# Side-chain swaps in a minibinder against a DUF1795 protein

The target was a DUF1795 domain-containing protein from Diaphorobacter.

Target sequence: MPSGVLKLEMPKGYTELSSAEIDTKFGRNGRKPLKAYGNAKRTSTVSVTWSEMKKSLSQSSLPELKEAMENVMPKLTPGLAFNDSNMVKIGARQWVLLDSTVPAIDTELRNVMYLSDMGGNMVGVNFNSTVQEFSSQQKAFETSAQTLKVD

Starting binder sequence: MDEEEEDEKDKKFDKKLLKYKPDRQEIKAEYHFQLFQKLQNSIFDFIEYFQDDPEDPEGDPEEAEKAFRKYQREMRRDMLEELKKLEKES

Co-folded model of the target and the binder:
């Protein structure tokens, strides 16, 4: 269970998916996001994840997390290509930024992932869309990401 | 915008969506995001243990790739079946 508070302003026009909608769209095959938001057609999403870490995660260990993700993501996701992988500061906190393009079914997905520590565990925010839609969503995703706060 | 105000906007917006029939793009998006969620789960499962013990590495990249490819094929099949049903109902 999360301890701490994550705050994020959604992109304009995005609404929260119900628990049933999350179960249908994300939860069939394991873990599901804590919360998810989508545009009207649900073709682009913002999702919030939380992962319990066996070793406590902290601001100072985020570079190690970034390196671990850089090594693991391509090995577990055939065809994944990074567009950016970096440490970024948003407000008072460092975040790991992992921006990738992932093969899907009949197109590719663009996923912009932000990871940070929250109460020793990992909180993640994923901005996801098809590559066809991403150019129209990118600025809204970037604006939303700049509002990230962990208290 | 606080969480209560955002929740109220979400409820009103969801009612509007209930009057809206899904199209091919919405159906495809569902299957694409399910595939992405499967990938993310595999990544996070591995990362949760990665920091714990580098001498006891769990997971096999070749088996993970096979599982991904199998799941990808299943999602493609199910997506195409749902799209065919949509065309028949239209």
């Amino acid at each position: 269970m999360p301890s701490g508070v994550l705050k994020l302003e959604m992109p304009k026009g995005y609404t929260e998916l119900s628990s049933a909608e999350i179960d249908t769209k994300f939860g069939r095959n394991g873990r599901k996001p804590l919360k998810a938001y989508g545009n009207a057609k649900r073709t682009s999403t913002v999702s919030v994840t939380w992962s319990e870490m066996k070793k406590s995660l902290s601001q100072s260990s985020l570079p190690e997390l970034k390196e671990a993700m850089e090594n693991v993501m391509p090995k577990l996701t055939p065809g994944l290509a990074f567009n950016d992988s970096n440490m970024v500061k948003i407000g008072a906190r460092q975040w790991v930024l992992l921006d990738s393009t992932v093969p899907a079914i009949d197109t590719e997905l663009r996923n912009v992932m932000y990871l940070s520590d929250m109460g020793g565990n990992m909180v993640g925010v994923n901005f996801n869309s098809t590559v066809q839609e991403f150019s129209s969503q990118q600025k809204a995703f970037e604006t939303s990401a700049q509002t990230l706060k962990v208290d | 915008m606080d969480e209560e105000e955002e929740d109220e906007k979400d409820k009103k917006f969801d009612k509007k969506l209930l009057k809206y029939k899904p199209d091919r793009q919405e159906i495809k998006a569902e299957y694409h995001f399910q595939l992405f969620q499967k990938l993310q789960n595999s990544i996070f499962d591995f990362i949760e243990y990665f920091q714990d013990d580098p001498e006891d590495p769990e997971g096999d990249p070749e088996e993970a790739e096979k599982a991904f490819r199998k799941y990808q094929r299943e999602m493609r099949r199910d997506m195409l079946e749902e799209l065919k049903k949509l065309e028949k109902e239209s």

All structures and binding outcomes here were computed, not measured.

## Trial 1: L17M, I43A, P61A and R69Q

With L17M, I43A, P61A and R69Q, predicted affinity for the target was roughly maintained. In the binder's second helix, Ile43 had rested against target Met69, Met73 and Leu76, whereas alanine reached only Met69. In the third helix, Ala61 settled against target Lys75, while Gln69 gave up the arginine's contact with target Pro78. Binder position 17 had no lasting contact either way. Gains and losses may have cancelled, and the starting design remained the parent sequence.

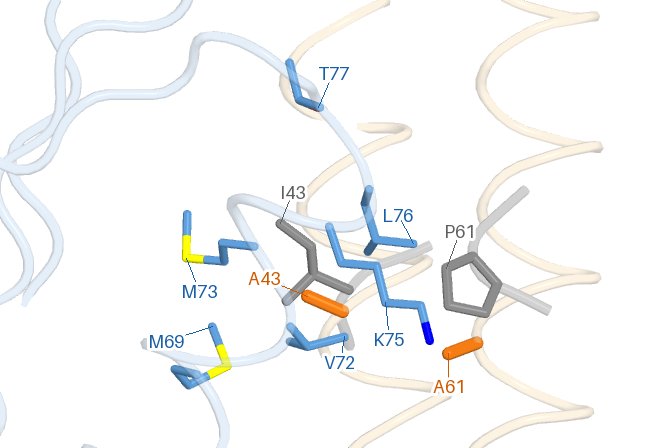
I43A and P61A near target Met69, Met73, Lys75 and Leu76, with old side chains gray, new ones orange and target residues blue. Dashes in these pictures mark polar contacts in a single prediction; the text counts only contacts that most of the models share.

## Trial 2: Q34L and Q72K

Computed against the parent sequence, Q34L with Q72K was strongly negative for binding. Binder Gln34 had lain against target Lys25 and Arg28, and binder Gln72 had hydrogen-bonded to the backbone of target Ala104. The variant could not be placed reliably on the target, so no new contacts explained the loss. Neither swap was kept.

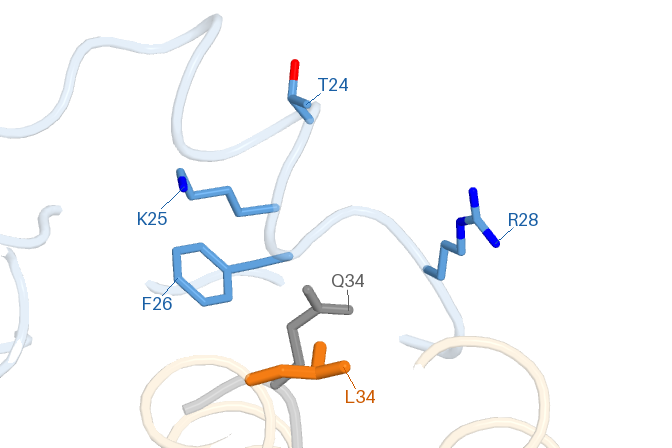
Q34L with target Thr24, Lys25, Phe26 and Arg28.

## Trial 3: I43Y, F68Y, Q72K and D78E

The predicted outcome of I43Y, F68Y, Q72K and D78E for target engagement was an improvement. Binder Tyr43 kept the isoleucine's hydrophobic partners and added a hydrogen bond to target Thr77, a sensible match for a greasy patch with a polar edge. Binder Glu78, longer than aspartate, formed a new salt bridge with target Arg28. Binder Tyr68 stayed on target Pro78, and binder Lys72 preserved the bond to target Ala104.

No swap could be credited alone, but tolerance of Q72K here pointed to Q34L as the likelier cause of the previous loss. This variant became the parent sequence.

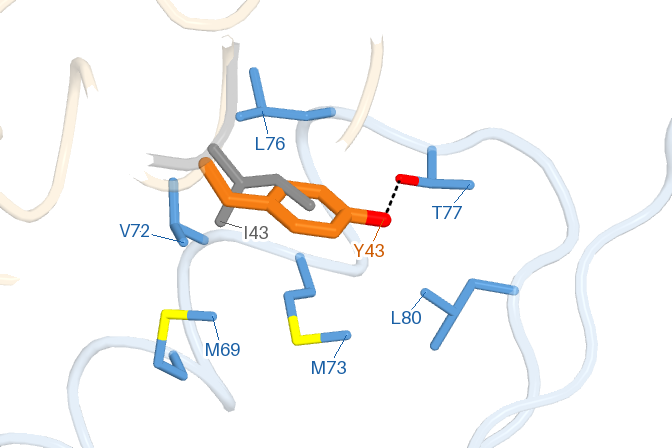
I43Y among target Met69, Met73, Leu76 and Thr77.

## Trial 4: Q34G and Y43F

Under Q34G and Y43F, modelled binding was far worse. In the parent sequence, Gln34 hydrogen-bonded to the backbone of target Thr24, Lys25 and Arg28; glycine only grazed Lys25. Binder Phe43 kept its hydrophobic contacts but lacked the hydroxyl for target Thr77. Since position 43 had earlier tolerated alanine, losing the glutamine probably mattered more. Both swaps were dropped.

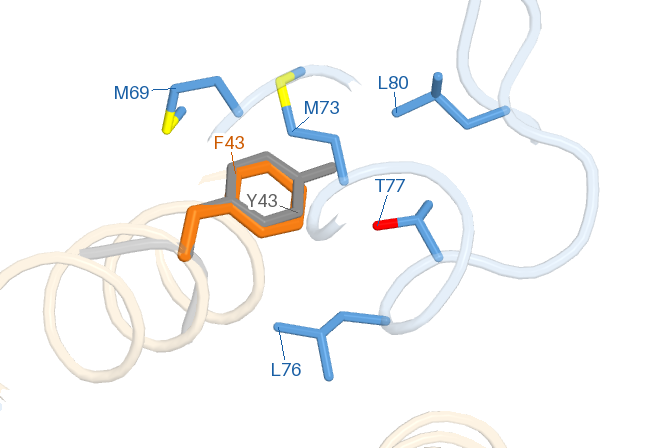
Y43F beside target Met69, Met73, Leu76 and Thr77.

## Trial 5: Y31M, Y49Q and M75Q

Together, Y31M, Y49Q and M75Q were expected to weaken the complex greatly. Binder position 31 stayed marginal, Gln49 only brushed target Lys54 where tyrosine had packed, and binder position 75 shifted from target Arg28 to Ile105. A salt bridge between binder Asp23 and target Lys41 also disappeared. These changes did not clearly explain so large a loss, and the parent sequence stood.

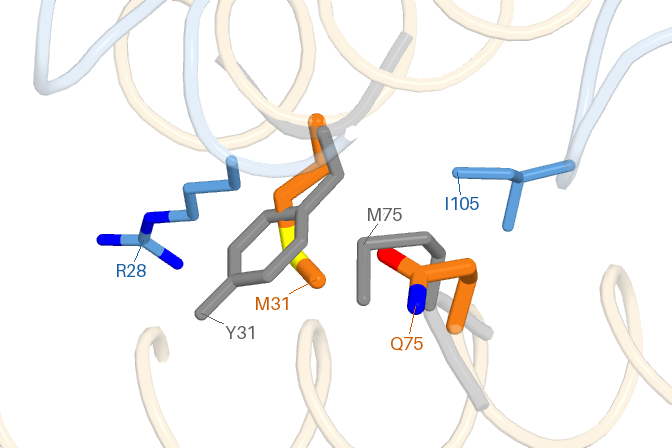
M75Q and Y31M with target Arg28 and Ile105.

## Trial 6: E26D, L35T, Q37E and F46H

Once E26D, L35T, Q37E and F46H were introduced, the binder was predicted to bind much more loosely. Its shorter Asp26 scarcely reached target Lys41, and its Thr35 lost the leucine's packing against target Ala104 and Ile105. Binder Glu37 still met target Phe26, and binder His46 still met target Val72 and Leu76, but greater polarity probably suited these hydrophobic partners poorly. The swaps were discarded.

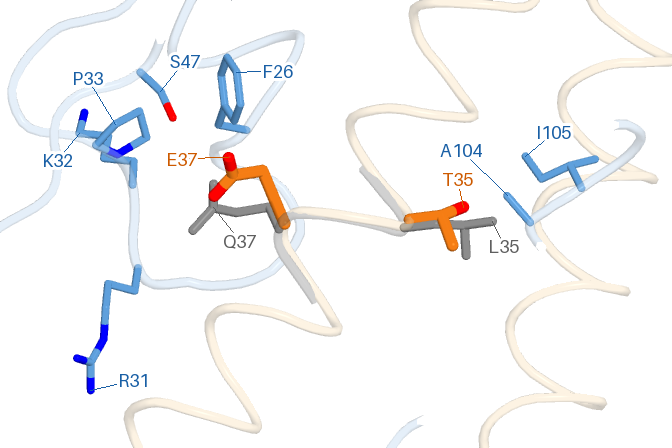
Q37E and L35T near target Phe26, Ala104 and Ile105.

## Trial 7: E26R, F33V and M75E

With E26R, F33V and M75E, predicted affinity decreased sharply. Binder Glu26 and Met75 had touched target Lys41 and Arg28 respectively, while binder Phe33 had spanned target Phe26, Thr43, Ser44, Thr45 and Asn128. A positive charge near Lys41 might have been repelled, but no trustworthy complex emerged to support that idea. The parent sequence was retained.

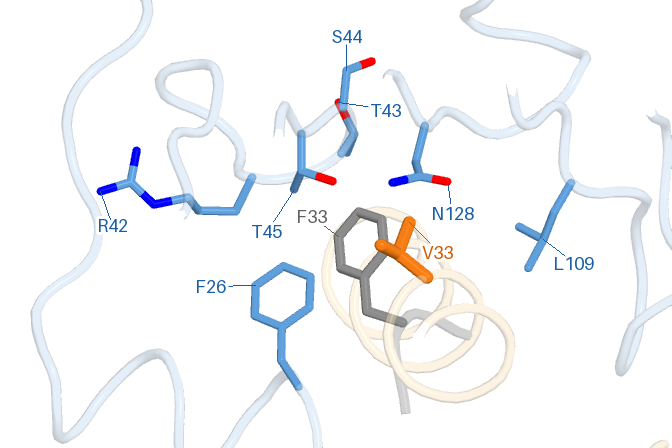
F33V with target Phe26, Thr43, Ser44, Thr45 and Asn128.

## Trial 8: E26D, Y49H and Y68R

Compared with the parent sequence, E26D, Y49H and Y68R were computed to be strongly negative for binding. The original side chains had leaned on target Lys41, Lys54 and Pro78 respectively. The variant's placement was too uncertain to reveal a cause, and it was set aside.

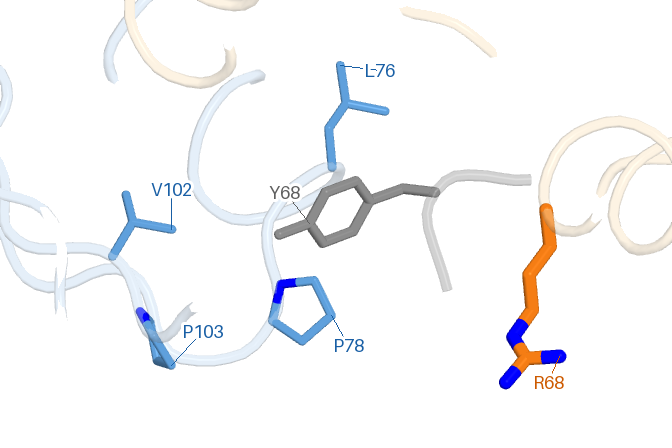
Y68R near target Leu76 and Pro78, with the variant laid onto the earlier design's pose.

## Trial 9: D52E, P57Q and Y68N

For target engagement, the modelled outcome of D52E, P57Q and Y68N was a loss. Binder Glu52 gained a salt bridge to target Lys54, and binder position 57 remained without a stable partner. Binder Asn68 traded ring packing on target Pro78 for a hydrogen bond to the backbone of target Leu76. Aromatic rings stack well on proline, so this trial and the last suggested a preference for a ring at 68. Nothing was carried forward.

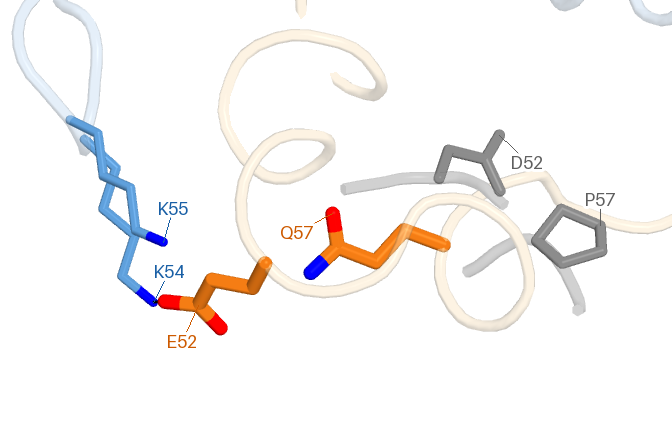
D52E and P57Q near target Lys54 and Lys55, with the old binder laid onto the new pose.

## Trial 10: K28Y, F33D and E48D

Under K28Y, F33D and E48D, predicted binding was worse. Binder Tyr28 still touched target Asp106 but could not replace the lysine's salt bridge. Binder Asp33 paired with target Lys25 while leaving most of the phenylalanine's partners, and binder Asp48 lost contacts that were already faint. The new charge pair apparently did not offset the losses, and the parent sequence stood.

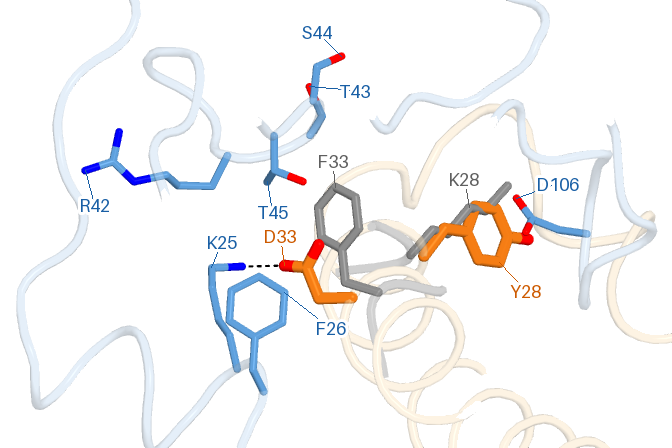
F33D and K28Y with target Lys25, Phe26, Thr43 and Asp106.

## Trial 11: Q37R and E78M

Q37R with E78M was expected to weaken the complex substantially. Binder Arg37 stayed on target Phe26 and bonded to the backbone of target Arg31. However, neutral Met78 in the binder lost the salt bridge to target Arg28, and binder Gln34 lost hydrogen bonds to target Lys25 and Arg28. Either disruption could have contributed. Both swaps were rejected.

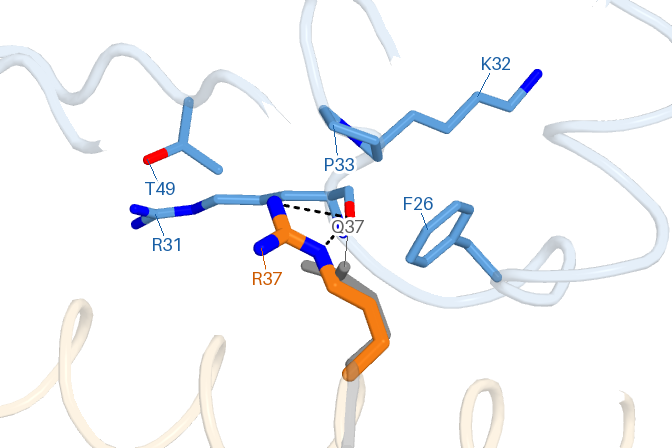
Q37R near target Phe26, Arg31, Lys32 and Pro33.

## Trial 12: Q37M and E65A

Once Q37M and E65A were in place, the binder was predicted to bind about as before. Its Met37 extended beyond target Phe26 to Lys32 and Pro33, while its position 65 moved from target Pro78 to Leu76. Binder Gln34 lost some hydrogen bonding, perhaps cancelling the added packing. The parent sequence was unchanged.

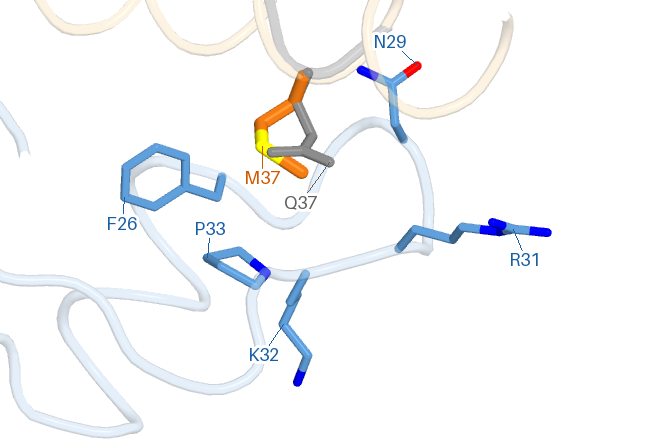
Q37M beside target Phe26, Lys32 and Pro33.

## Trial 13: H32Y and F33G

With H32Y and F33G, predicted affinity increased. Binder Tyr32 kept the histidine's contacts with target Thr107 and Leu109, left Ala104 and Ile105, reached Thr130 and hydrogen-bonded to Asp106. Binder Gly33 surrendered the phenylalanine's broad packing, while the backbone of binder Ala29 gained a hydrogen bond to target Lys25.

Removing one ring may have made room for its neighbor, although neither swap was tested alone. Phe33 was evidently dispensable in this setting, a caution against blaming earlier losses on its removal. Both swaps entered the parent sequence.

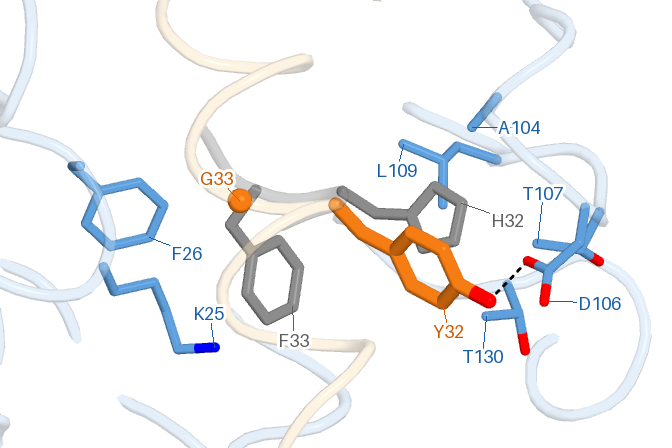
H32Y and F33G with target Lys25, Phe26, Asp106, Leu109 and Thr130.

## Trial 14: Y49N, F50L and P61I

Computed against the parent sequence, Y49N, F50L and P61I were positive for binding. Binder positions 49 and 50 had little or no target contact before or after. Binder Ile61 kept the proline's contact with target Lys75 and added Val72, plausibly extending the hydrophobic interface. Binder Glu58 also gained a salt bridge to target Lys75, and binder Glu48 a hydrogen bond to target Ser51. The swaps could not be judged separately, and all were carried forward.

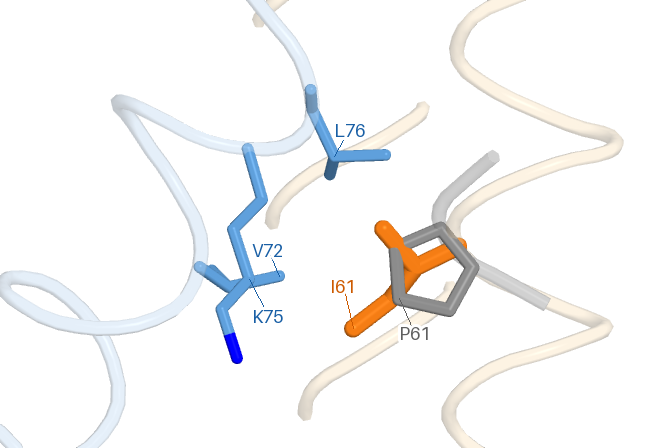
P61I beside target Val72, Lys75 and Leu76.

## Trial 15: A29R, F36H and Q37L

The predicted outcome of A29R, F36H and Q37L for target engagement was a large loss. Binder Arg29 stayed on target Thr43 but brought positive charge close to target Lys41. Binder His36 kept target Asn111 and Asn128, exchanging Asn126 for Leu109 and Arg110, and binder Leu37 stayed on target Phe26. Binder Gln34 lost its hydrogen bonds to target Lys25. Repulsion and that disturbed network were plausible causes, and the swaps were dropped.

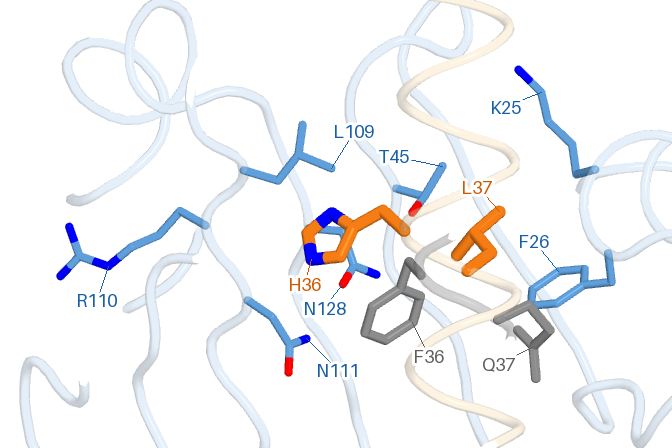
F36H and Q37L among target Phe26, Leu109, Asn111 and Asn128.

## The final design and what the target wants

The best design came from trial 14 and was predicted to bind far better than the start, with a confidently modelled interface. It carried H32Y, F33G, I43Y, Y49N, F50L, P61I, F68Y, Q72K and D78E.

Final sequence: MDEEEEDEKDKKFDKKLLKYKPDRQEIKAEYYGQLFQKLQNSYFDFIENLQDDPEDPEGDIEEAEKAYRKYKREMRREMLEELKKLEKES

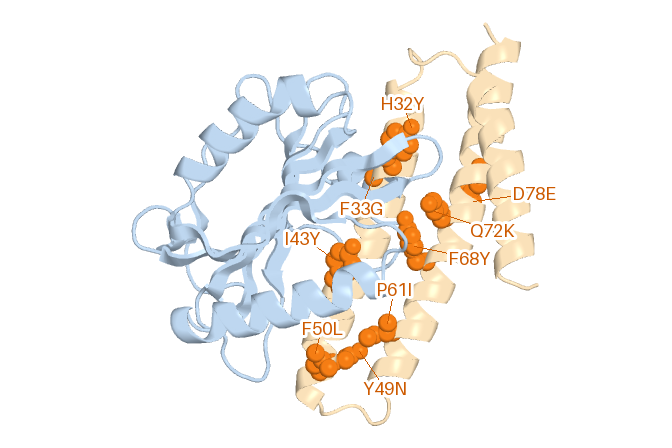
The whole final complex, with the target pale blue, the binder pale orange and side chains differing from the start as orange spheres.

Because swaps always came in groups, preferences at single positions remained inferences. Along the binder's second helix, the predictions favored tyrosine at 32 paired with glycine at 33, glutamine at 34 to bond to the target backbone, and tyrosine at 43 to cover target Met69, Met73 and Leu76 while reaching Thr77. Binder Leu35, Phe36, Phe44, Phe46 and Ile47 supplied further hydrophobic packing. In the third helix, the predictions favored a hydrophobic side chain at 61, a ring at 68 and methionine at 75.

Complementary charges bordered this surface, with binder Lys28 facing target Asp106, and binder Asp45, Glu58 and Glu78 facing target Arg31, Lys75 and Arg28 respectively. The predictions disfavored variants that replaced binder Gln34, put a charge at binder position 37, removed the ring at 68 or brought arginine near target Lys41.